A surface of greasy side chains, backbone groups and scattered charges sets a binder the problem of covering the nonpolar patches without stranding the polar ones. Here that surface belongs to the ubiquinone/menaquinone biosynthesis C-methylase UbiE from Bacillales, and the binder is an 89-residue miniprotein. All structures are modeled, so every effect on binding is a prediction rather than a measurement.

Target sequence: MTCIDLSGEMVRHCKEKGLNASVMDFYQLEFPDYSFDAVYALNCLLHVPKQELGQVLAEIRRVLKPNGLFYMGVYGGRDSEGIWENDVCEPKRFFSFYTDSAIQEAVKPYFKLDSYRIVPLQQDELHFQSLILIP

Starting binder, the initial running best: QSQYKITISKGVKINVPASPFNGLYITFSARGNELYIYVYGDFELESMEEEVEITPSGRPVIVNEMVFRSKDGSKEIRQEIAVFAKKSQ

Predicted structure:
């Protein structure tokens, strides 16, 4: 079984170049069509601007085999997007948060949604959104 | 810094100390069939519970639910990962 590494450059670019640099590896995955049995994106796609998420999802679908599995996990539960002003990291990080209905609608043009789960938190309004997706 | 291990299907690195919570920083590193979770800052991994499930479309997955607790005990943050179960056996 073959899986891809979606990490690499994002952490380095987040700290050096700004938000859009942190997701460039996702926009143009340097792999052939149908290369992977599974793709896992955990705590990473919430850094993609909402207007650009579709482009990233299309690339993930392209590299995934027809019978493959895409796992996506992000925090969300409210509709917001922008630099997190209370972030202690420097530079402060960009986050996109989707309501439960919005994240499901965002993925449906690209994947069949096989499972959607919420992992509740005691924190204000955010929860973990756990998605199992098939091409 | 604490290091924890999940057995996964191969090949995914999950990077970025990304959580929208100050004091909780998580990175992931995949090596072969193992996912290593590194937690640092003001939180530690308190528990990791594994459950074998079949998705609605019939896909076998292993779900790992993770509970992170602040070092002073006052805060709890949760997330999970679902990994592709091995086809054989």
């Amino acid at each position: 079984m073959t899986c891809i590494d979606l990490s690499g450059e994002m952490v380095r670019h987040c700290k050096e170049k700004g938000l859009n640099a942190s997701v460039m590896d996702f926009y143009q995955l340097e792999f052939p069509d149908y290369s992977f049995d599974a793709v896992y994106a955990l705590n990473c796609l919430l850094h993609v601007p909402k207007q650009e998420l579709g482009q990233v999802l299309a690339e993930i679908r392209r590299v995934l085999k027809p019978n493959g599995l895409f796992y996506m996990g992000v925090y969300g539960g409210r509709d917001s997007e922008g630099i997190w002003e209370n972030d202690v990291c420097e530079p402060k990080r960009f986050f996109s948060f989707y309501t439960d209905s919005a994240i499901q609608e965002a993925v449906k043009p690209y994947f069949k949604l096989d499972s959607y789960r919420i992992v509740p938190l005691q924190q204000d309004e955010l929860h973990f959104q756990s998605l199992i997706l098939i091409p | 810094q604490s290091q924890y291990k999940i057995t996964i299907s191969k090949g995914v690195k999950i990077n970025v100390p990304a959580s929208p919570f100050n004091g909780l920083y998580i990175t992931f590193s995949a090596r072969g069939n193992e996912l290593y979770i590194y937690v640092y800052g003001d939180f530690e991994l308190e528990s990791m519970e594994e459950e074998v499930e079949i998705t609605p479309s019939g896909r076998p997955v292993i779900v790992n639910e993770m509970v992170f607790r602040s070092k002073d005990g006052s805060k709890e943050i949760r997330q999970e990962i679902a990994v592709f179960a091995k086809k054989s056996q």

The first variant, E76Y, replaces a glutamate in binder strand 7 that only grazes target Gln122 and Gln123. It is computed to be strongly unfavorable. Tyr76 gains packing and a backbone hydrogen bond with Gln122, but the binder shifts and its Pro20 leaves target Tyr75, Phe95 and Phe97. The local gain probably cannot repay that rearrangement.

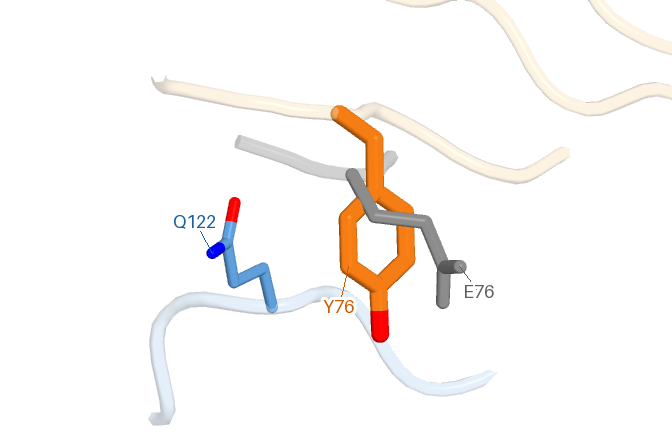
E76Y beside target Gln122, with the old side chain gray, the new one orange and the target blue. Only one of the repeated predictions is pictured each time, with dashes for its possible hydrogen bonds; the text goes by what most predictions agree on, which may be fewer bonds.

Q79F replaces a strand 7 glutamine that hydrogen-bonds to target Asn43 and Tyr75 and rests against Tyr75 and Phe128. The prediction is severely damaging. No reliable pose emerges, so a poor fit for the bulky ring is only a guess.

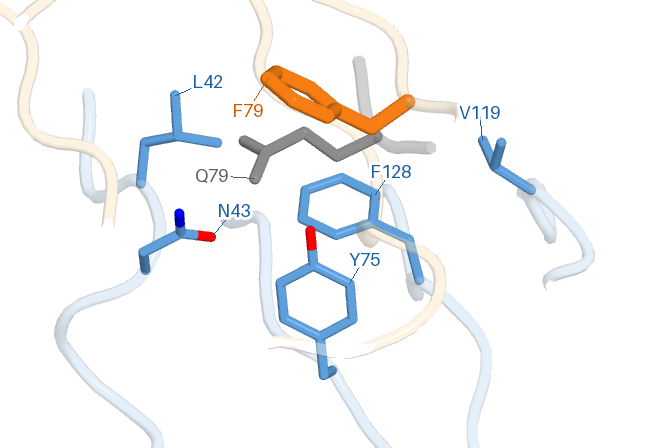
Q79F laid onto the earlier pose, near target Asn43, Tyr75 and Phe128.

Binder Pro56, a loop residue lying against target Asp114, is replaced in P56R. This variant is far inferior by the score. The binder adopts a different pose, with Arg56 just brushing target Glu30. Proline may have shaped the loop so that binder Thr55 and Ser57 could hydrogen-bond to Asp114.

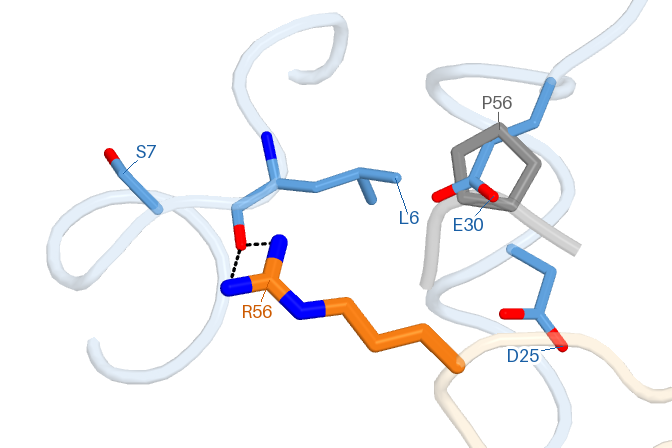
P56R near target Asp25 and Glu30, with the old binder laid onto the new pose.

K75R alters a strand 7 lysine that scarcely reaches target Gln123. It is predicted to be tolerated, without gain. Arginine keeps both the charge and the marginal contact, and the starting design remains the running best.

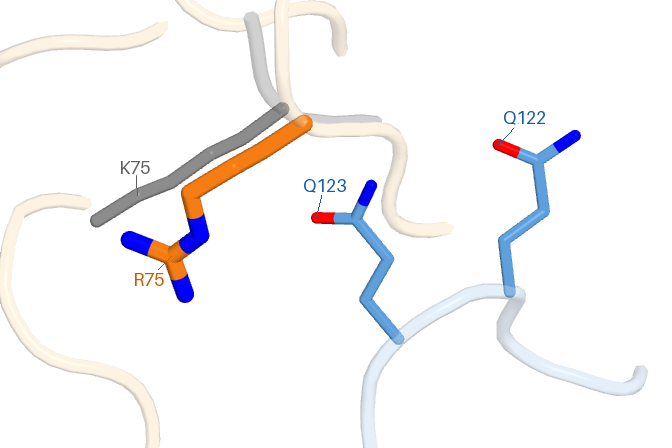
K75R beside target Gln122 and Gln123.

V12I enlarges a binder loop valine in faint contact with target Ile4, Asp5 and Tyr40. The computed effect is neutral, and it is not kept. Ile12 meets target Phe31, Phe36 and Val39 and pairs its backbone with Ala38 and Tyr40. Packing lost at binder Thr55 and Val83 may offset these gains.

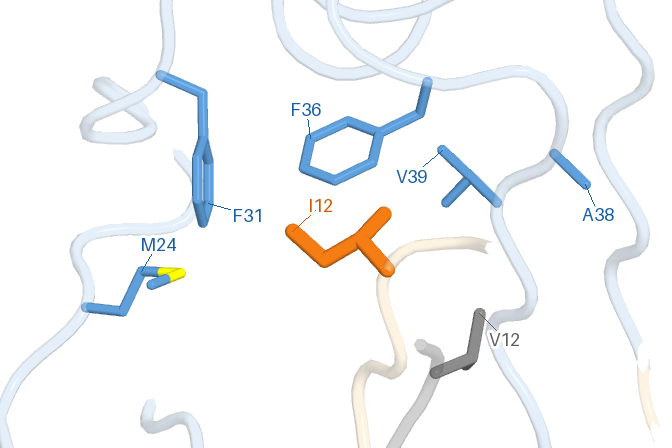
V12I near target Phe31, Phe36 and Val39, with the old binder laid onto the new pose.

P17M replaces a proline in binder strand 2 that hardly touches target Arg93. It is predicted to be advantageous and becomes the running best. In a shifted pose, Met17 nestles among target Ile4, Phe26, Ala41 and Ile60, and its backbone pairs with Tyr40 and Leu42. Proline lacks an amide hydrogen, so the replacement plausibly permits strand pairing while adding a hydrophobic anchor. Binder Pro20 again loses its aromatic contacts, which evidently can be spared in this pose.

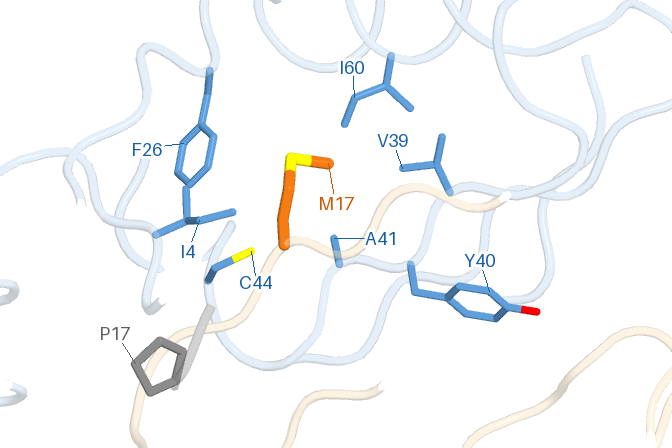
P17M among target Ile4, Phe26, Ala41 and Ile60, with the old binder laid onto the new pose.

N15L, A18S and S19A arrive together in strand 2. Binder Asn15 touches target Phe36 and pairs with Ala38 and Tyr40, while binder Ala18 makes only glancing contacts. Binder Ser19 pairs with target Leu42, touches Cys44 and hydrogen-bonds to His47 and Arg93. The combination is superior by the score, and all three join the running best. Leu15 adds packing against target Thr2, Ile4, Phe31 and Val39. Binder Ser18 and Val16 gain backbone pairing with target Ile4 and Thr2, respectively, while Ala19 gives up the bonds to His47 and Arg93. More extensive pairing and burial may explain the gain, but no single replacement can be credited.

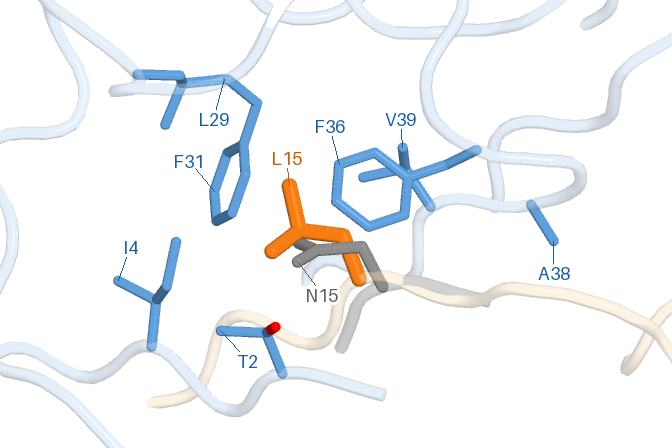
N15L among target Thr2, Ile4, Phe31, Phe36 and Val39.

K13P replaces a strand 2 lysine that leans on target Phe36 and pairs with the backbone of Asp37 and Ala38. The variant is level with the running best and is set aside. Pro13 retains Phe36 and Asp37 but loses the Ala38 pairing, a cost that seems affordable at the end of the paired segment.

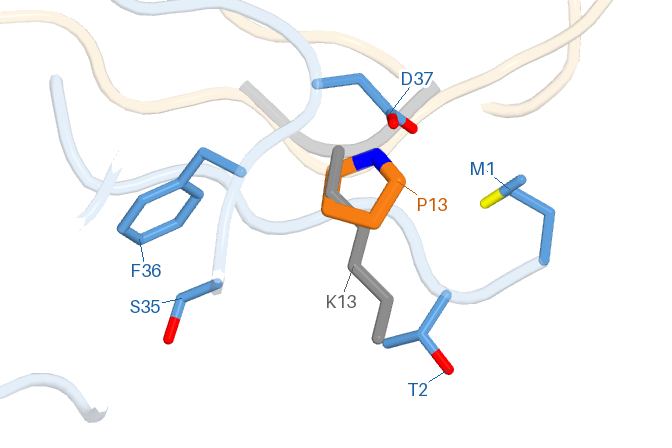
K13P beside target Phe36 and Asp37.

Binder Ser18, whose backbone pairs with target Ile4, changes in S18V. The replacement is computed to be neutral. Val18 keeps the pairing and reaches target Asp5 and Met10, while binder Tyr25 loses its hydrogen bond to Asp5, perhaps an even trade. Serine stays.

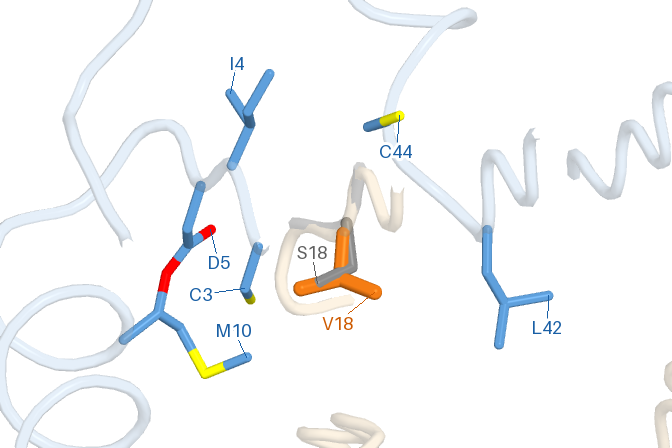
S18V near target Ile4, Asp5 and Met10.

The next variant combines L15A, Y25R and V63I. Binder Leu15 covers the patch around target Phe31 and Phe36, Tyr25 in strand 3 contacts target Asp5 and Met10, and Val63 in strand 6 skims target Arg117. The set is predicted to be tolerated but is not adopted. Ala15 retains its backbone pairing and packs only against Phe36, Arg25 has no stable partner, and Ile63 settles against Arg117. New contacts from binder Ile14 and Val16 may help compensate.

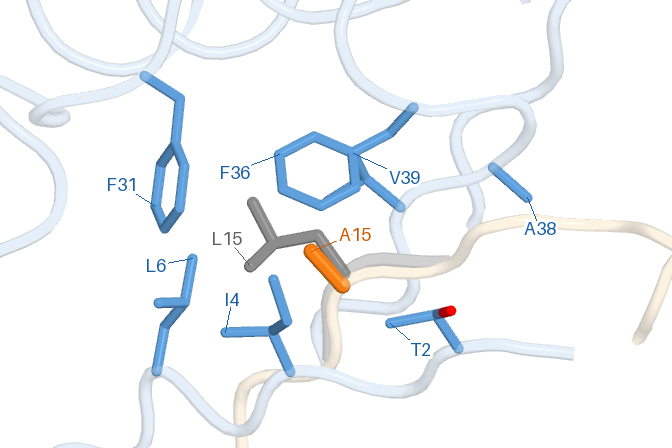
L15A facing target Ile4, Phe31, Phe36 and Val39.

S18Y puts a large ring on the strand 2 position paired with target Ile4. By the score, little changes, and serine again stays. Tyr18 lies against target Cys3, Met10 and Cys14 with the pairing intact. Since serine, valine and tyrosine fare alike, this position probably contributes mainly through its backbone.

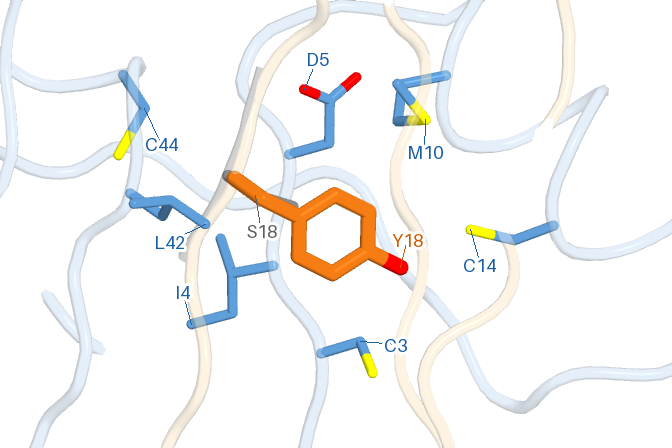
S18Y near target Cys3, Ile4, Met10 and Cys14.

R59S shortens a strand 6 arginine that hydrogen-bonds to the backbone of target Asn67 and Gly68 and packs against Asn67 and Ile134. The predicted result is a tie, so arginine is retained. Ser59 only brushes target Asp114 and Ile134. The arginine's bonds may be worth little in competition with water, or new contacts at binder Ser18 and Arg78 may cover the loss.

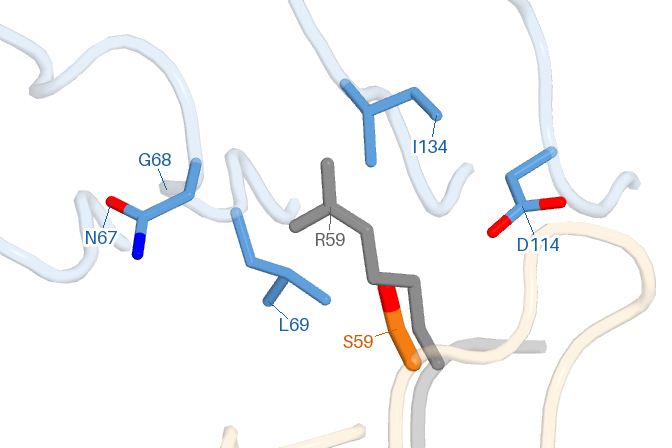
R59S near target Asn67, Gly68, Asp114 and Ile134.

Q79T returns to binder Gln79, now hydrogen-bonded to target Asn43 and Tyr75 and touching Phe128. It is predicted to be tolerated, leaving the running best unchanged. Thr79 keeps only the Phe128 contact. The hydrogen bonds thus look dispensable, suggesting that bulk was phenylalanine's problem, although that replacement was made in an earlier design.

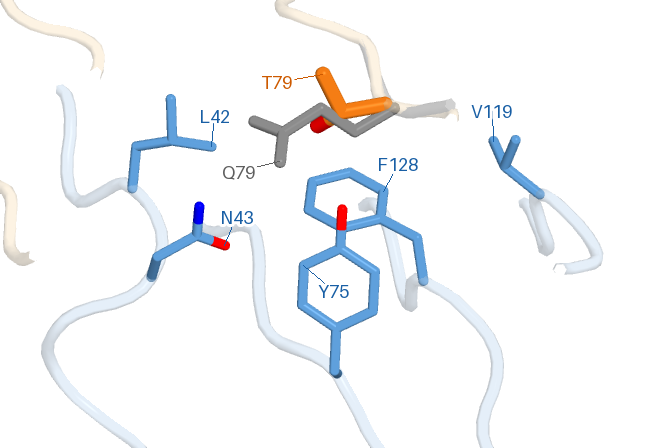
Q79T beside target Asn43, Tyr75 and Phe128.

N22A trims a binder loop asparagine that by now only grazes target Trp84 and Val88. Its computed effect is negligible, and it is not carried forward. Ala22 remains loosely near Val88, so there was probably little to lose.

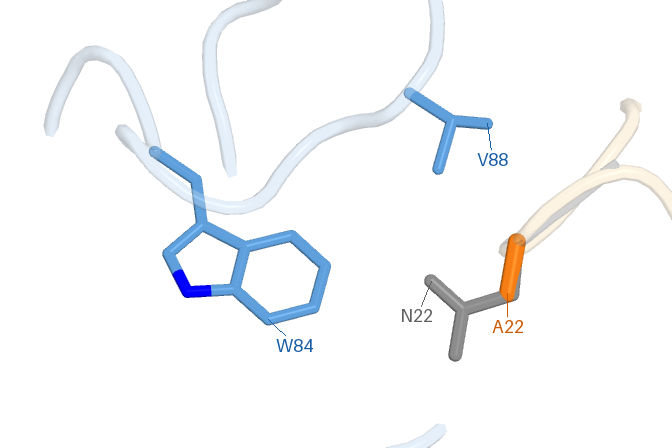
N22A near target Trp84 and Val88.

Q1I, A30V and K87E are tried together. The binder's terminal Gln1 hydrogen-bonds to target His13, its strand 3 Ala30 scarcely meets target Met1, and its loop Lys87 has no lasting contact. The variant is equivalent by the score and is dropped. Ile1 rests on target Lys17, while Val30 and Glu87 stay peripheral, which may explain the indifference.

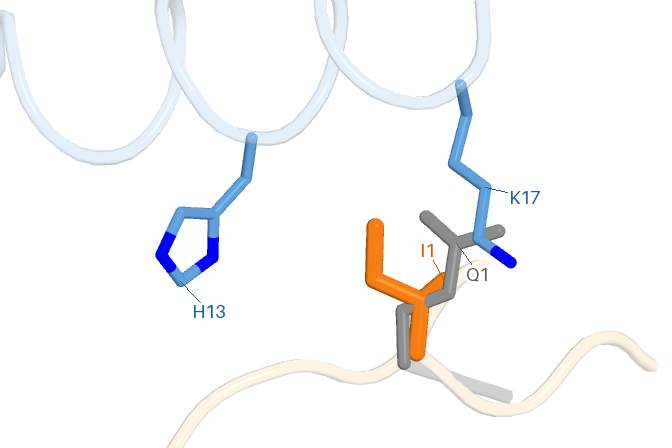
Q1I beside target His13 and Lys17.

F84L replaces a strand 7 phenylalanine that touches target Leu69 and makes a backbone hydrogen bond to target Tyr40. It is computed to be favorable and enters the running best. Leu84 preserves both contacts and adds target Asp37 and Ala38, while binder Arg59 and Lys87 gain packing nearby. The smaller, branched side chain may let this region seat more closely.

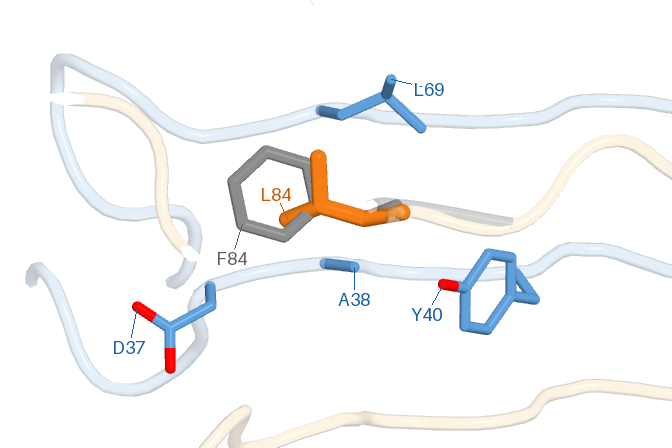
F84L among target Asp37, Ala38, Tyr40 and Leu69.

The overall best carries N15L, P17M, A18S, S19A and F84L. It is far superior to the start by the score, and its interface is predicted with confidence.

Final binder: QSQYKITISKGVKILVMSAPFNGLYITFSARGNELYIYVYGDFELESMEEEVEITPSGRPVIVNEMVFRSKDGSKEIRQEIAVLAKKSQ

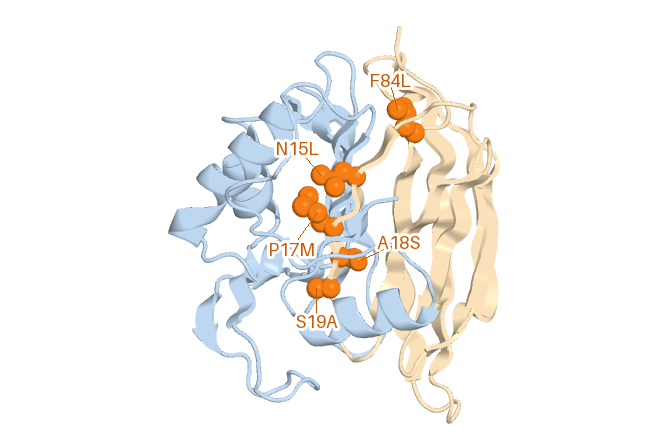
The final complex, with the target pale blue, the binder pale orange and the side chains that differ from the start as orange spheres.

The predictions favor a binder whose residues 13 to 19 pair as a strand with target Asp37 to Leu42 and with Thr2 and Ile4. Methionine at binder position 17 supplies a hydrophobic anchor, and leucine is preferred to phenylalanine at 84. Leucine at 15 covers a nonpolar patch but is not shown to be essential, and position 18 accepts small or large side chains. Binder Glu53 and Glu80 form salt bridges with target Arg117 in both the starting and final models, though neither is tested.

The predictions also favor keeping Pro56 in the loop at target Asp114 and a modest side chain at binder position 79. They argue against proline at 17 and, at least in the starting design, against arginine at 56, tyrosine at 76 and phenylalanine at 79. Extra side-chain contacts at the rim bring little expected benefit.